The binder covers a mostly helical surface of a bacterial tautomerase family protein, together with the loops beside it. Small and branched hydrophobic side chains lie here among polar ones, including an aspartate, a glutamine and a histidine. The binder is a nanobody (VHH) of 121 residues that reaches this surface with all three complementarity-determining regions (CDRs).

Target sequence: MPTAAIEIRRKYSREEETALIDAVQAAMIAALKVPHCTTMIRLFVHEPHRFVGPPDKGDQYTLVSIDCFIGRSVETKRALYQAIVQNLGLCGVPADHIKVVMREAPRENWAIRGGIPASDVALEYDVNI

Starting nanobody sequence: EVQLVESGGRLVRTGGSLRLSCAASGDTDSIFVMGWFRQAPGKEREVVAEILWTGDATWHADFVKGRFTISRDNAKNTVYLQMNSLKPEDTAVYYCAAIPPAKGYGGKPHWGQGTQVTVSS

This is the structural model for those sequences.
């Protein structure tokens, strides 16, 4: 059940915003080997004063926060980060303006299907991680 | 709009093989993911396999355990499901689906009409 939040401080067109979302989703599907229906991508557009990036970075600075189950190898994580940077690069986001943060949690820390811990559910769609 | 036509479903014996085809036409630029789903009588529709439309990344459900393989022929805008070592529990109507990108129909799938696969003992 991997999820991502994309946080930006630059005004993009609606078409550009959806390209950012599709770019991150495609990276997660490819690197984490999950079906599209198990991913969730959220986009947050901040006023520039509410998202303060590093002093040497411009208005295209972009934070991608990923939550997923514990268990992926370092190699899978490297592939994911590189895919995100590459795909966002095709959207015009400079590589040095992208930060990716990954947070891992055990399955019991996730509730699905109306409040059932993910550890209590057979998640056949997610087993091919 | 995207149009999807499935073909290849038929009666086959346990242990047999079958290849399903799904031809996509129309606005194929509005496809993000193609997939195969199935629905047995009295059961909910379930995802079998998916493929990124513009890449080679694939995913398969655990219950097919390397028996089924999704693939794509770019020149024909066609997606296939190769089904090997078929079991009676694989009996279902198989649906092709096209999942639009975020800018499309809000993630609502486009469905084909379905093709019946029946596996006899």
């Amino acid at each position: 059940m991997p999820t991502a939040a994309i946080e930006i401080r630059r005004k993009y067109s609606r078409e550009e915003e959806t390209a950012l979302i599709d770019a991150v989703q495609a990276a997660m599907i490819a690197a984490l080997k999950v079906p599209h229906c198990t991913t969730m991508i959220r986009l947050f557009v901040h006023e520039p004063h509410r998202f303060v990036g590093p002093p040497d970075k411009g208005d295209q600075y972009t934070l991608v926060s990923i939550d997923c189950f514990i268990g992926r190898s370092v190699e899978t994580k490297r592939a994911l980060y590189q895919a995100i940077v590459q795909n966002l690069g095709l959207c015009g986001v400079p590589a040095d303006h992208i930060k990716v943060v990954m947070r891992e949690a055990p399955r019991e820390n996730w509730a699905i299907r109306g409040g059932i811990p993910a550890s209590d559910v057979a998640l056949e769609y997610d087993v091919n991680i | 709009e995207v149009q999807l036509v499935e073909s290849g479903g038929r009666l086959v014996r346990t242990g047999g093989s079958l290849r399903l085809s799904c031809a996509a036409s129309g606005d194929t630029d509005s496809i993000f993911v193609m997939g195969w789903f199935r629905q047995a009588p009295g059961k909910e529709r379930e995802v079998v396999a998916e493929i990124l439309w513009t890449g080679d990344a694939t995913w398969h459900a655990d219950f097919v355990k390397g028996r089924f393989t999704i693939s794509r022929d770019n020149a024909k805008n066609t997606v296939y499901l190769q089904m090997n070592s078929l079991k009676p529990e694989d009996t279902a109507v198989y649906y092709c689906a096209a999942i639009p990108p975020a800018k499309g129909y809000g993630g609502k799938p486009h469905w084909g009409q379905g093709t019946q696969v029946t596996v006899s003992s």

All structures and binding effects described here are predicted by computation, not measured. Residues are numbered sequentially along each chain, without an antibody scheme. Each step mutates the best nanobody so far, called the incumbent.

## Step 1: Ala102→Arg

Ala102 in CDR3 rests against target Thr18 and Ile21, and its backbone hydrogen-bonds to target Asp22. Relative to the starting design, Ala102→Arg seems to strongly disfavor complex formation in the prediction. No reliable bound arrangement emerges, possibly because a long, charged side chain cannot fit where a methyl group sits.

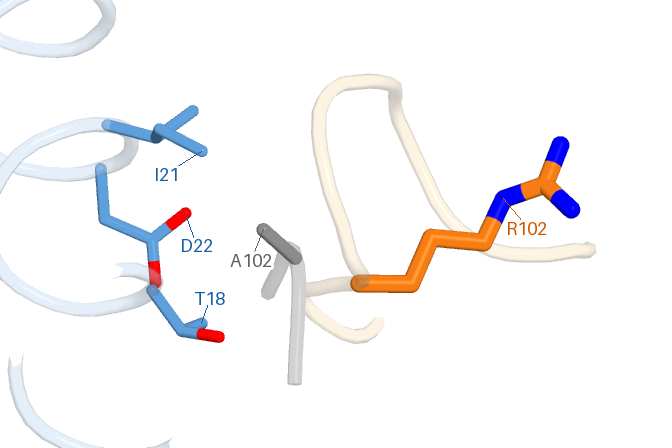
Ala102→Arg, with the old side chain in gray, the new one in orange and target Thr18, Ile21 and Asp22 in blue. These views use one predicted model apiece and draw its polar contacts as dashes; some don't hold up in repeat predictions, and the text doesn't count them.

## Step 2: Lys103→Gln and Tyr105→Ser

In CDR3, Lys103 touches target Thr18, while Tyr105 has no lasting target contact. The variant with Lys103→Gln and Tyr105→Ser is predicted to bind more avidly than the incumbent, and both mutations are carried forward. Gln103 still touches Thr18 and Ser105 gains no steady partner, so the contacts neither explain the gain nor assign it to one mutation.

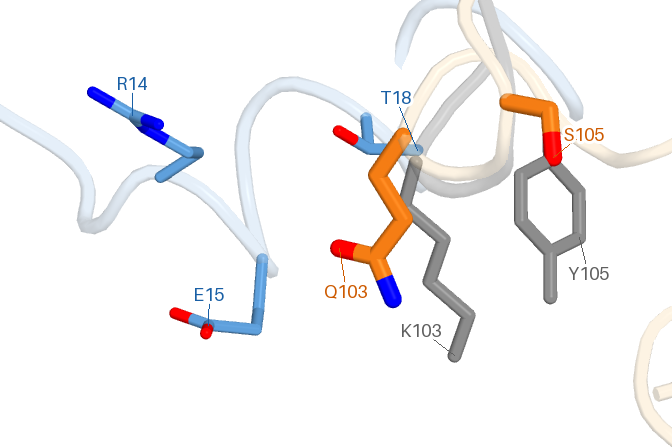
Lys103→Gln and Tyr105→Ser, with target Arg14, Glu15 and Thr18.

## Step 3: Val33→Ile and Ile99→Leu

Val33 in CDR1 grazes target Ile29 and His36, and Ile99 in CDR3 leans on that same histidine. What is modeled here is Val33→Ile with Ile99→Leu, and the pair appears to impair binding severely. The variant cannot be placed with confidence. Added bulk or altered branching may crowd the histidine, though the two effects cannot be separated.

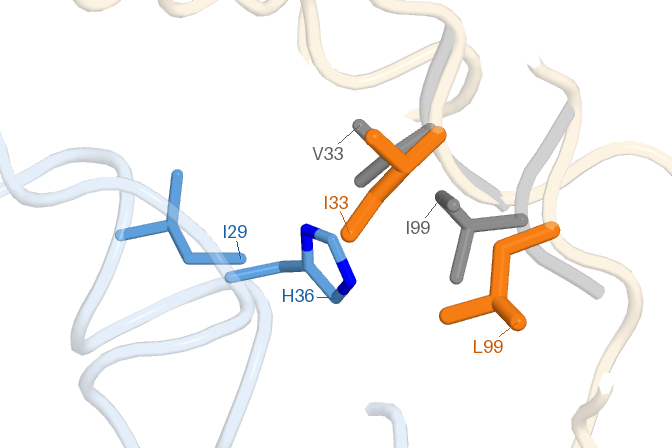
Val33→Ile and Ile99→Leu laid onto the earlier design's pose, with target Ile29 and His36.

## Step 4: Ala102→Ile

Ala102→Ile enlarges a residue that, in the incumbent, touches target Ile21 and makes a backbone hydrogen bond to target Asp22. The mutation is predicted to disfavor complex formation sharply, and no credible complex results. Since hydrophobic isoleucine and charged arginine both fare badly, size is the likely constraint.

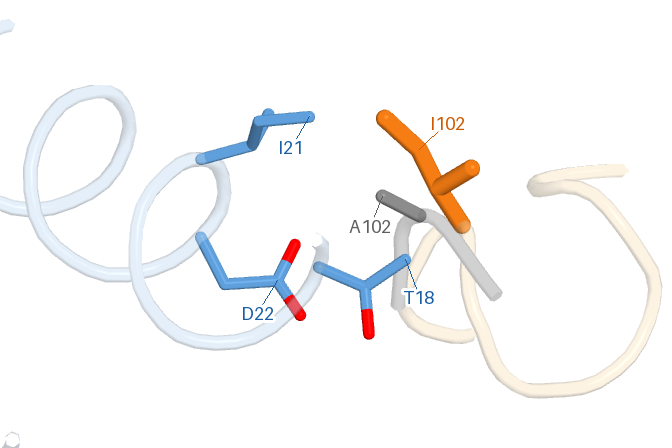
Ala102→Ile, with target Thr18, Ile21 and Asp22.

## Step 5: Gln103→Gly

Gln103→Gly removes the side chain of a CDR3 residue lying against target Thr18. The variant is expected to bind more avidly than the incumbent and replaces it. The Thr18 contact gives way to a hydrogen bond from the glycine backbone to target Arg14. Glycine's flexibility may let the loop settle more comfortably against the target.

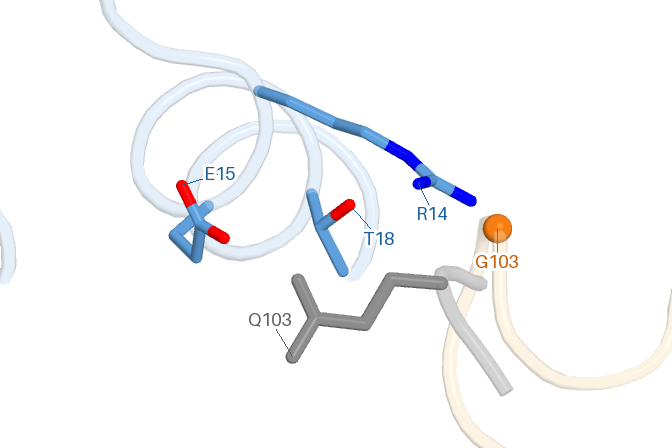
Gln103→Gly, with target Arg14, Glu15 and Thr18.

## Step 6: Phe32→Met

Phe32 in CDR1 spans target Asp22, Gln25, Ala26 and Ile29. The modeled mutation, Phe32→Met, appears to impair binding. Methionine keeps the first three contacts but loses Ile29, and amid several nearby shifts binder Ala102 leaves target Ile21. A flexible chain probably covers this helical face less well than a flat ring.

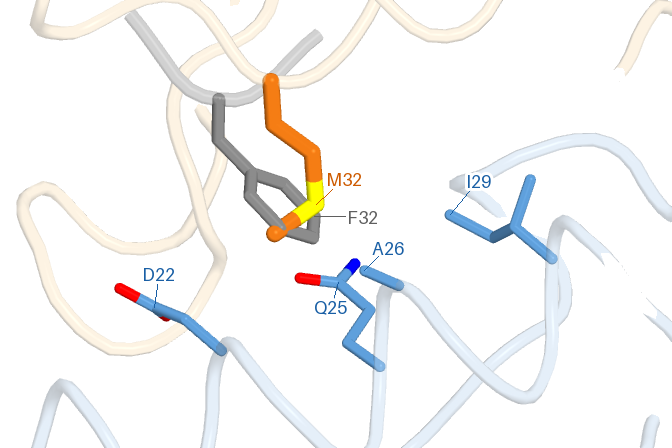
Phe32→Met, with target Asp22, Gln25, Ala26 and Ile29.

## Step 7: Trp59→Lys and Pro101→Arg

Trp59 in CDR2 lies against target Val34, Pro35 and Glu124 and hydrogen-bonds to the Glu124 backbone, while Pro101 in CDR3 only brushes target Thr18 and Asp22. Relative to the incumbent, Trp59→Lys with Pro101→Arg seems to greatly disfavor the computed complex. No dependable pose is found. Loss of the broad indole ring is a plausible cause, but neither mutation is tested alone.

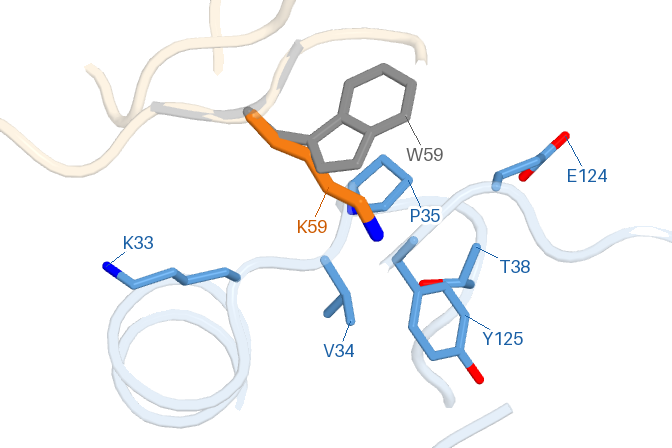
Trp59→Lys laid onto the earlier design's pose, with target Lys33, Val34, Pro35, Thr38, Glu124 and Tyr125.

## Step 8: Val33→Ala

Val33→Ala trims the CDR1 residue that lightly touches target Ile29 and His36. The variant is predicted to bind about as well as the incumbent, which is retained. Alanine makes no steady target contact, suggesting that the valine's marginal contacts contribute little.

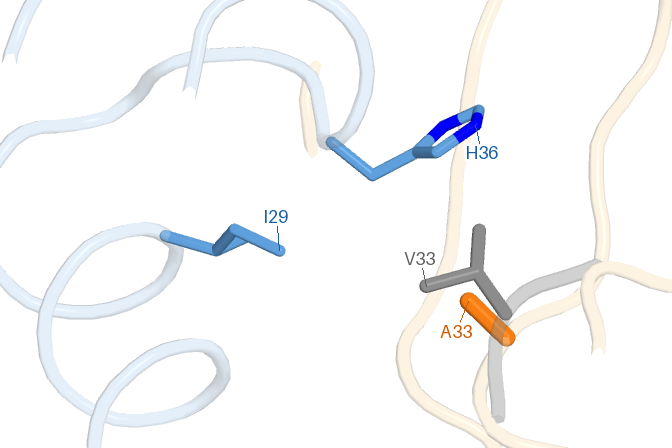
Val33→Ala, with target Ile29 and His36.

## Step 9: Glu50→Tyr

Glu50 in CDR2 sits against target Pro35 and His36, hydrogen-bonding to both the backbone and the side chain of the histidine. When Glu50→Tyr is modeled, it appears to impair binding severely, leaving no trustworthy pose. A bulky phenol presumably cannot reproduce the paired hydrogen bonds of a compact carboxylate.

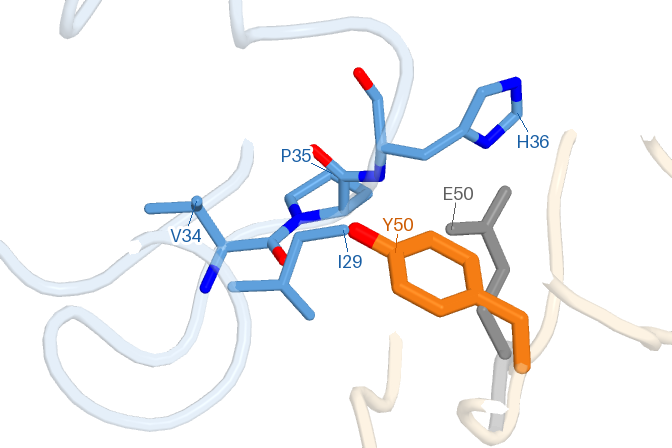
Glu50→Tyr laid onto the earlier design's pose, with target Ile29, Val34, Pro35 and His36.

## Step 10: Phe32→Asn and Leu52→Trp

Leu52 in CDR2 shares target Ala26 and Ile29 with binder Phe32, which also reaches target Asp22 and Gln25. Compared with the incumbent, Phe32→Asn with Leu52→Trp is predicted to strongly disfavor complex formation. The bound geometry is unresolved. Either a small polar group at 32 or a large ring at 52 could disrupt the shared hydrophobic patch.

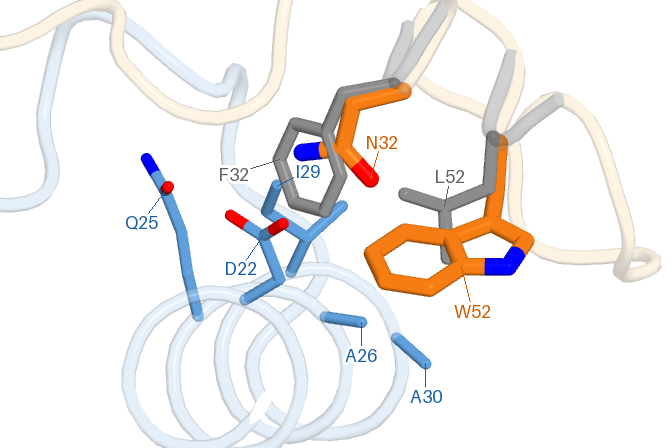
Phe32→Asn and Leu52→Trp laid onto the earlier design's pose, with target Asp22, Gln25, Ala26, Ile29 and Ala30.

## Step 11: Phe32→Ile

Phe32→Ile puts a branched aliphatic group in place of the ring covering target Asp22, Gln25, Ala26 and Ile29. The variant is expected to bind far less avidly than the incumbent. Isoleucine misses Asp22, and binder Ala102 loses both its contact with target Ile21 and its hydrogen bond to Asp22. Contacts gained elsewhere apparently do not compensate, suggesting that hydrophobicity without the ring's shape is insufficient.

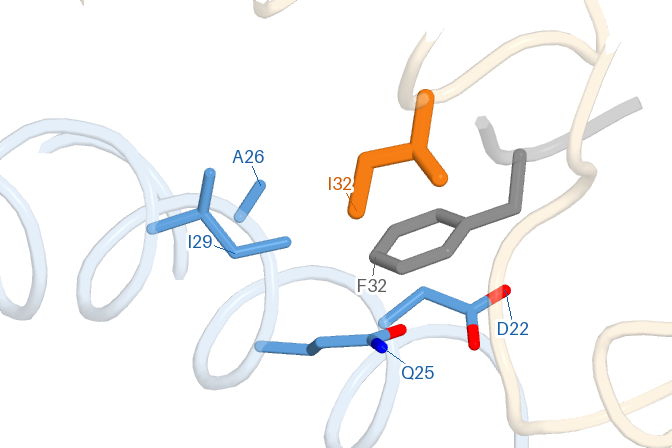
Phe32→Ile, with target Asp22, Gln25, Ala26 and Ile29.

## Step 12: Phe32→Glu

What is modeled here is Phe32→Glu, which offers the same four target residues a negative charge, and it appears to impair binding greatly. No convincing complex forms. The carboxylate would probably be repelled by target Asp22 and be costly to bury against target Ala26 and Ile29.

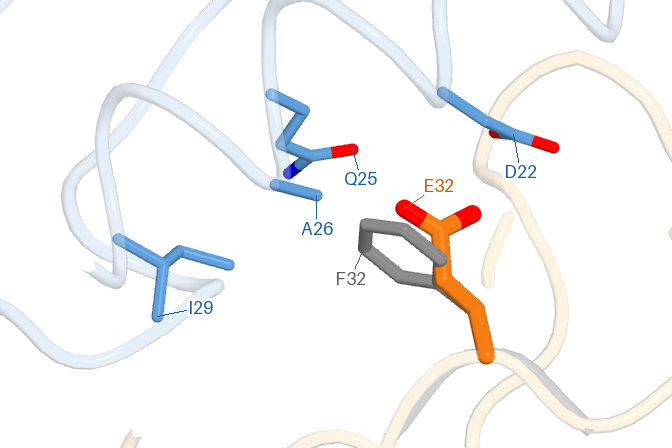
Phe32→Glu, with target Asp22, Gln25, Ala26 and Ile29.

## Step 13: Phe32→Trp

Phe32→Trp enlarges the aromatic group lying on this helical patch. Relative to the incumbent, it seems to heavily disfavor complex formation in the model, and the nanobody has no well-defined placement. Aromatic character alone seems not to suffice, perhaps because the indole is too large.

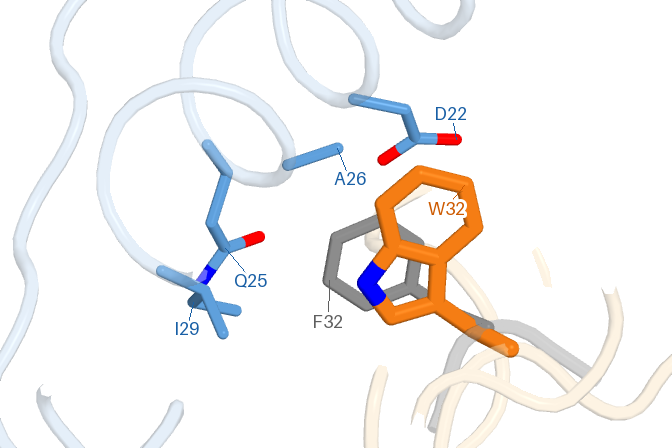
Phe32→Trp, with target Asp22, Gln25, Ala26 and Ile29.

## Step 14: Trp59→Met and Gly103→Ser

Binder Trp59 contacts target Val34, Pro35 and Glu124, and the backbone of binder Gly103 bonds to target Arg14. The variant with Trp59→Met and Gly103→Ser is predicted to bind less avidly than the incumbent. Met59 touches target Lys33, Val34 and Pro35 but lacks tryptophan's hydrogen bond to Glu124, while Ser103 trades Arg14 for target Thr18. Either loss may matter, despite a new backbone hydrogen bond between binder Asp62 and target Glu124.

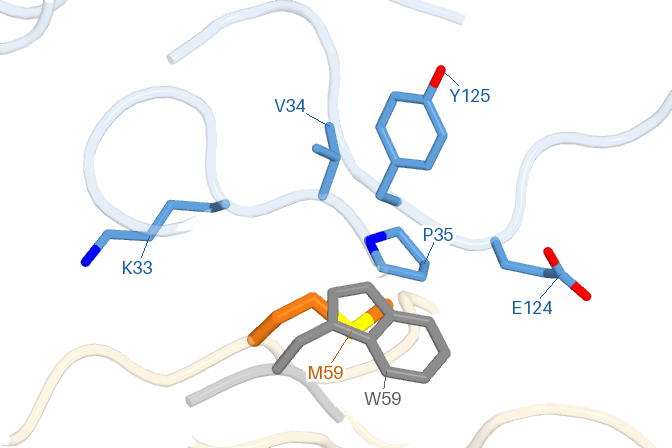
Trp59→Met, with target Lys33, Val34, Pro35, Glu124 and Tyr125.

## Step 15: Pro101→Lys

Pro101 in CDR3 makes only glancing contact with target Thr18 and Asp22. The modeled mutation, Pro101→Lys, appears to enhance binding and is kept. Lys101 lies against Asp22, where its positive charge may complement the carboxylate, although no salt bridge is established.

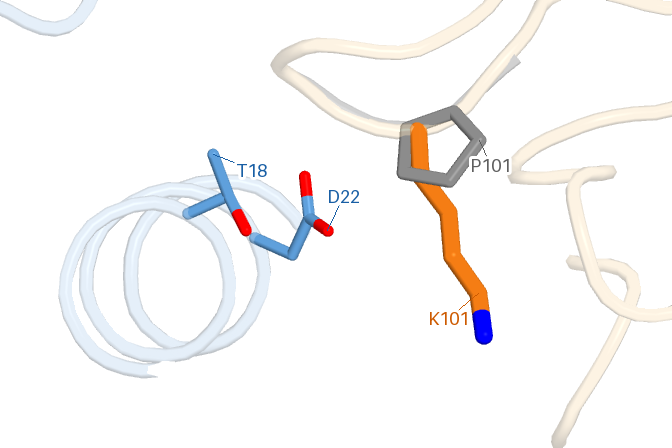
Pro101→Lys, with target Thr18 and Asp22.

## What the target favors

The best design in the series carries Pro101→Lys, Lys103→Gly and Tyr105→Ser, all in CDR3. It is predicted to bind far better than the start, with a confidently modeled interface.

Final nanobody sequence: EVQLVESGGRLVRTGGSLRLSCAASGDTDSIFVMGWFRQAPGKEREVVAEILWTGDATWHADFVKGRFTISRDNAKNTVYLQMNSLKPEDTAVYYCAAIPKAGGSGGKPHWGQGTQVTVSS

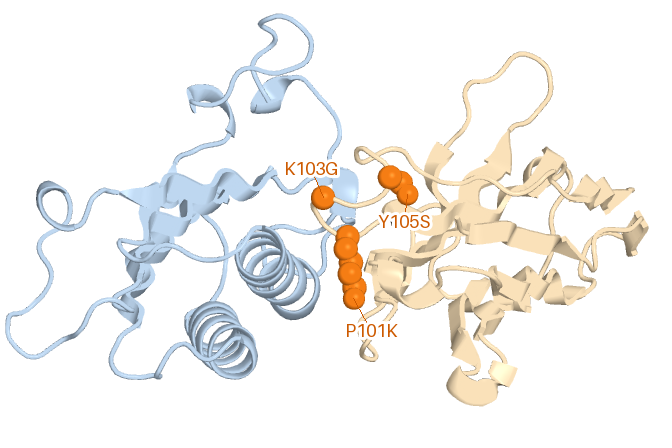
The whole final complex, with the target in pale blue, the binder in pale orange and side chains that differ from the start as orange spheres.

On the target's helical face, the predictions favor phenylalanine at binder position 32, spanning target Asp22, Gln25, Ala26 and Ile29. Binder Leu52 and Ala57 extend this hydrophobic cover to target Ala30, though neither is varied alone. Around target Pro35 and His36, the favored design has a hydrogen-bonding carboxylate at binder position 50, tryptophan at 59 reaching target Glu124, and isoleucine at 99. The evidence for the latter two comes only from paired mutations.

Near target Asp22, the predictions favor lysine at binder position 101, a small alanine at 102 and glycine at 103. The glycine's bond to target Arg14 is absent from the final interface, so its value may lie in loop flexibility. Binder position 33 tolerates a smaller residue. The predictions argue against bulk at 102, tyrosine at 50, and aliphatic, acidic or larger aromatic replacements for Phe32.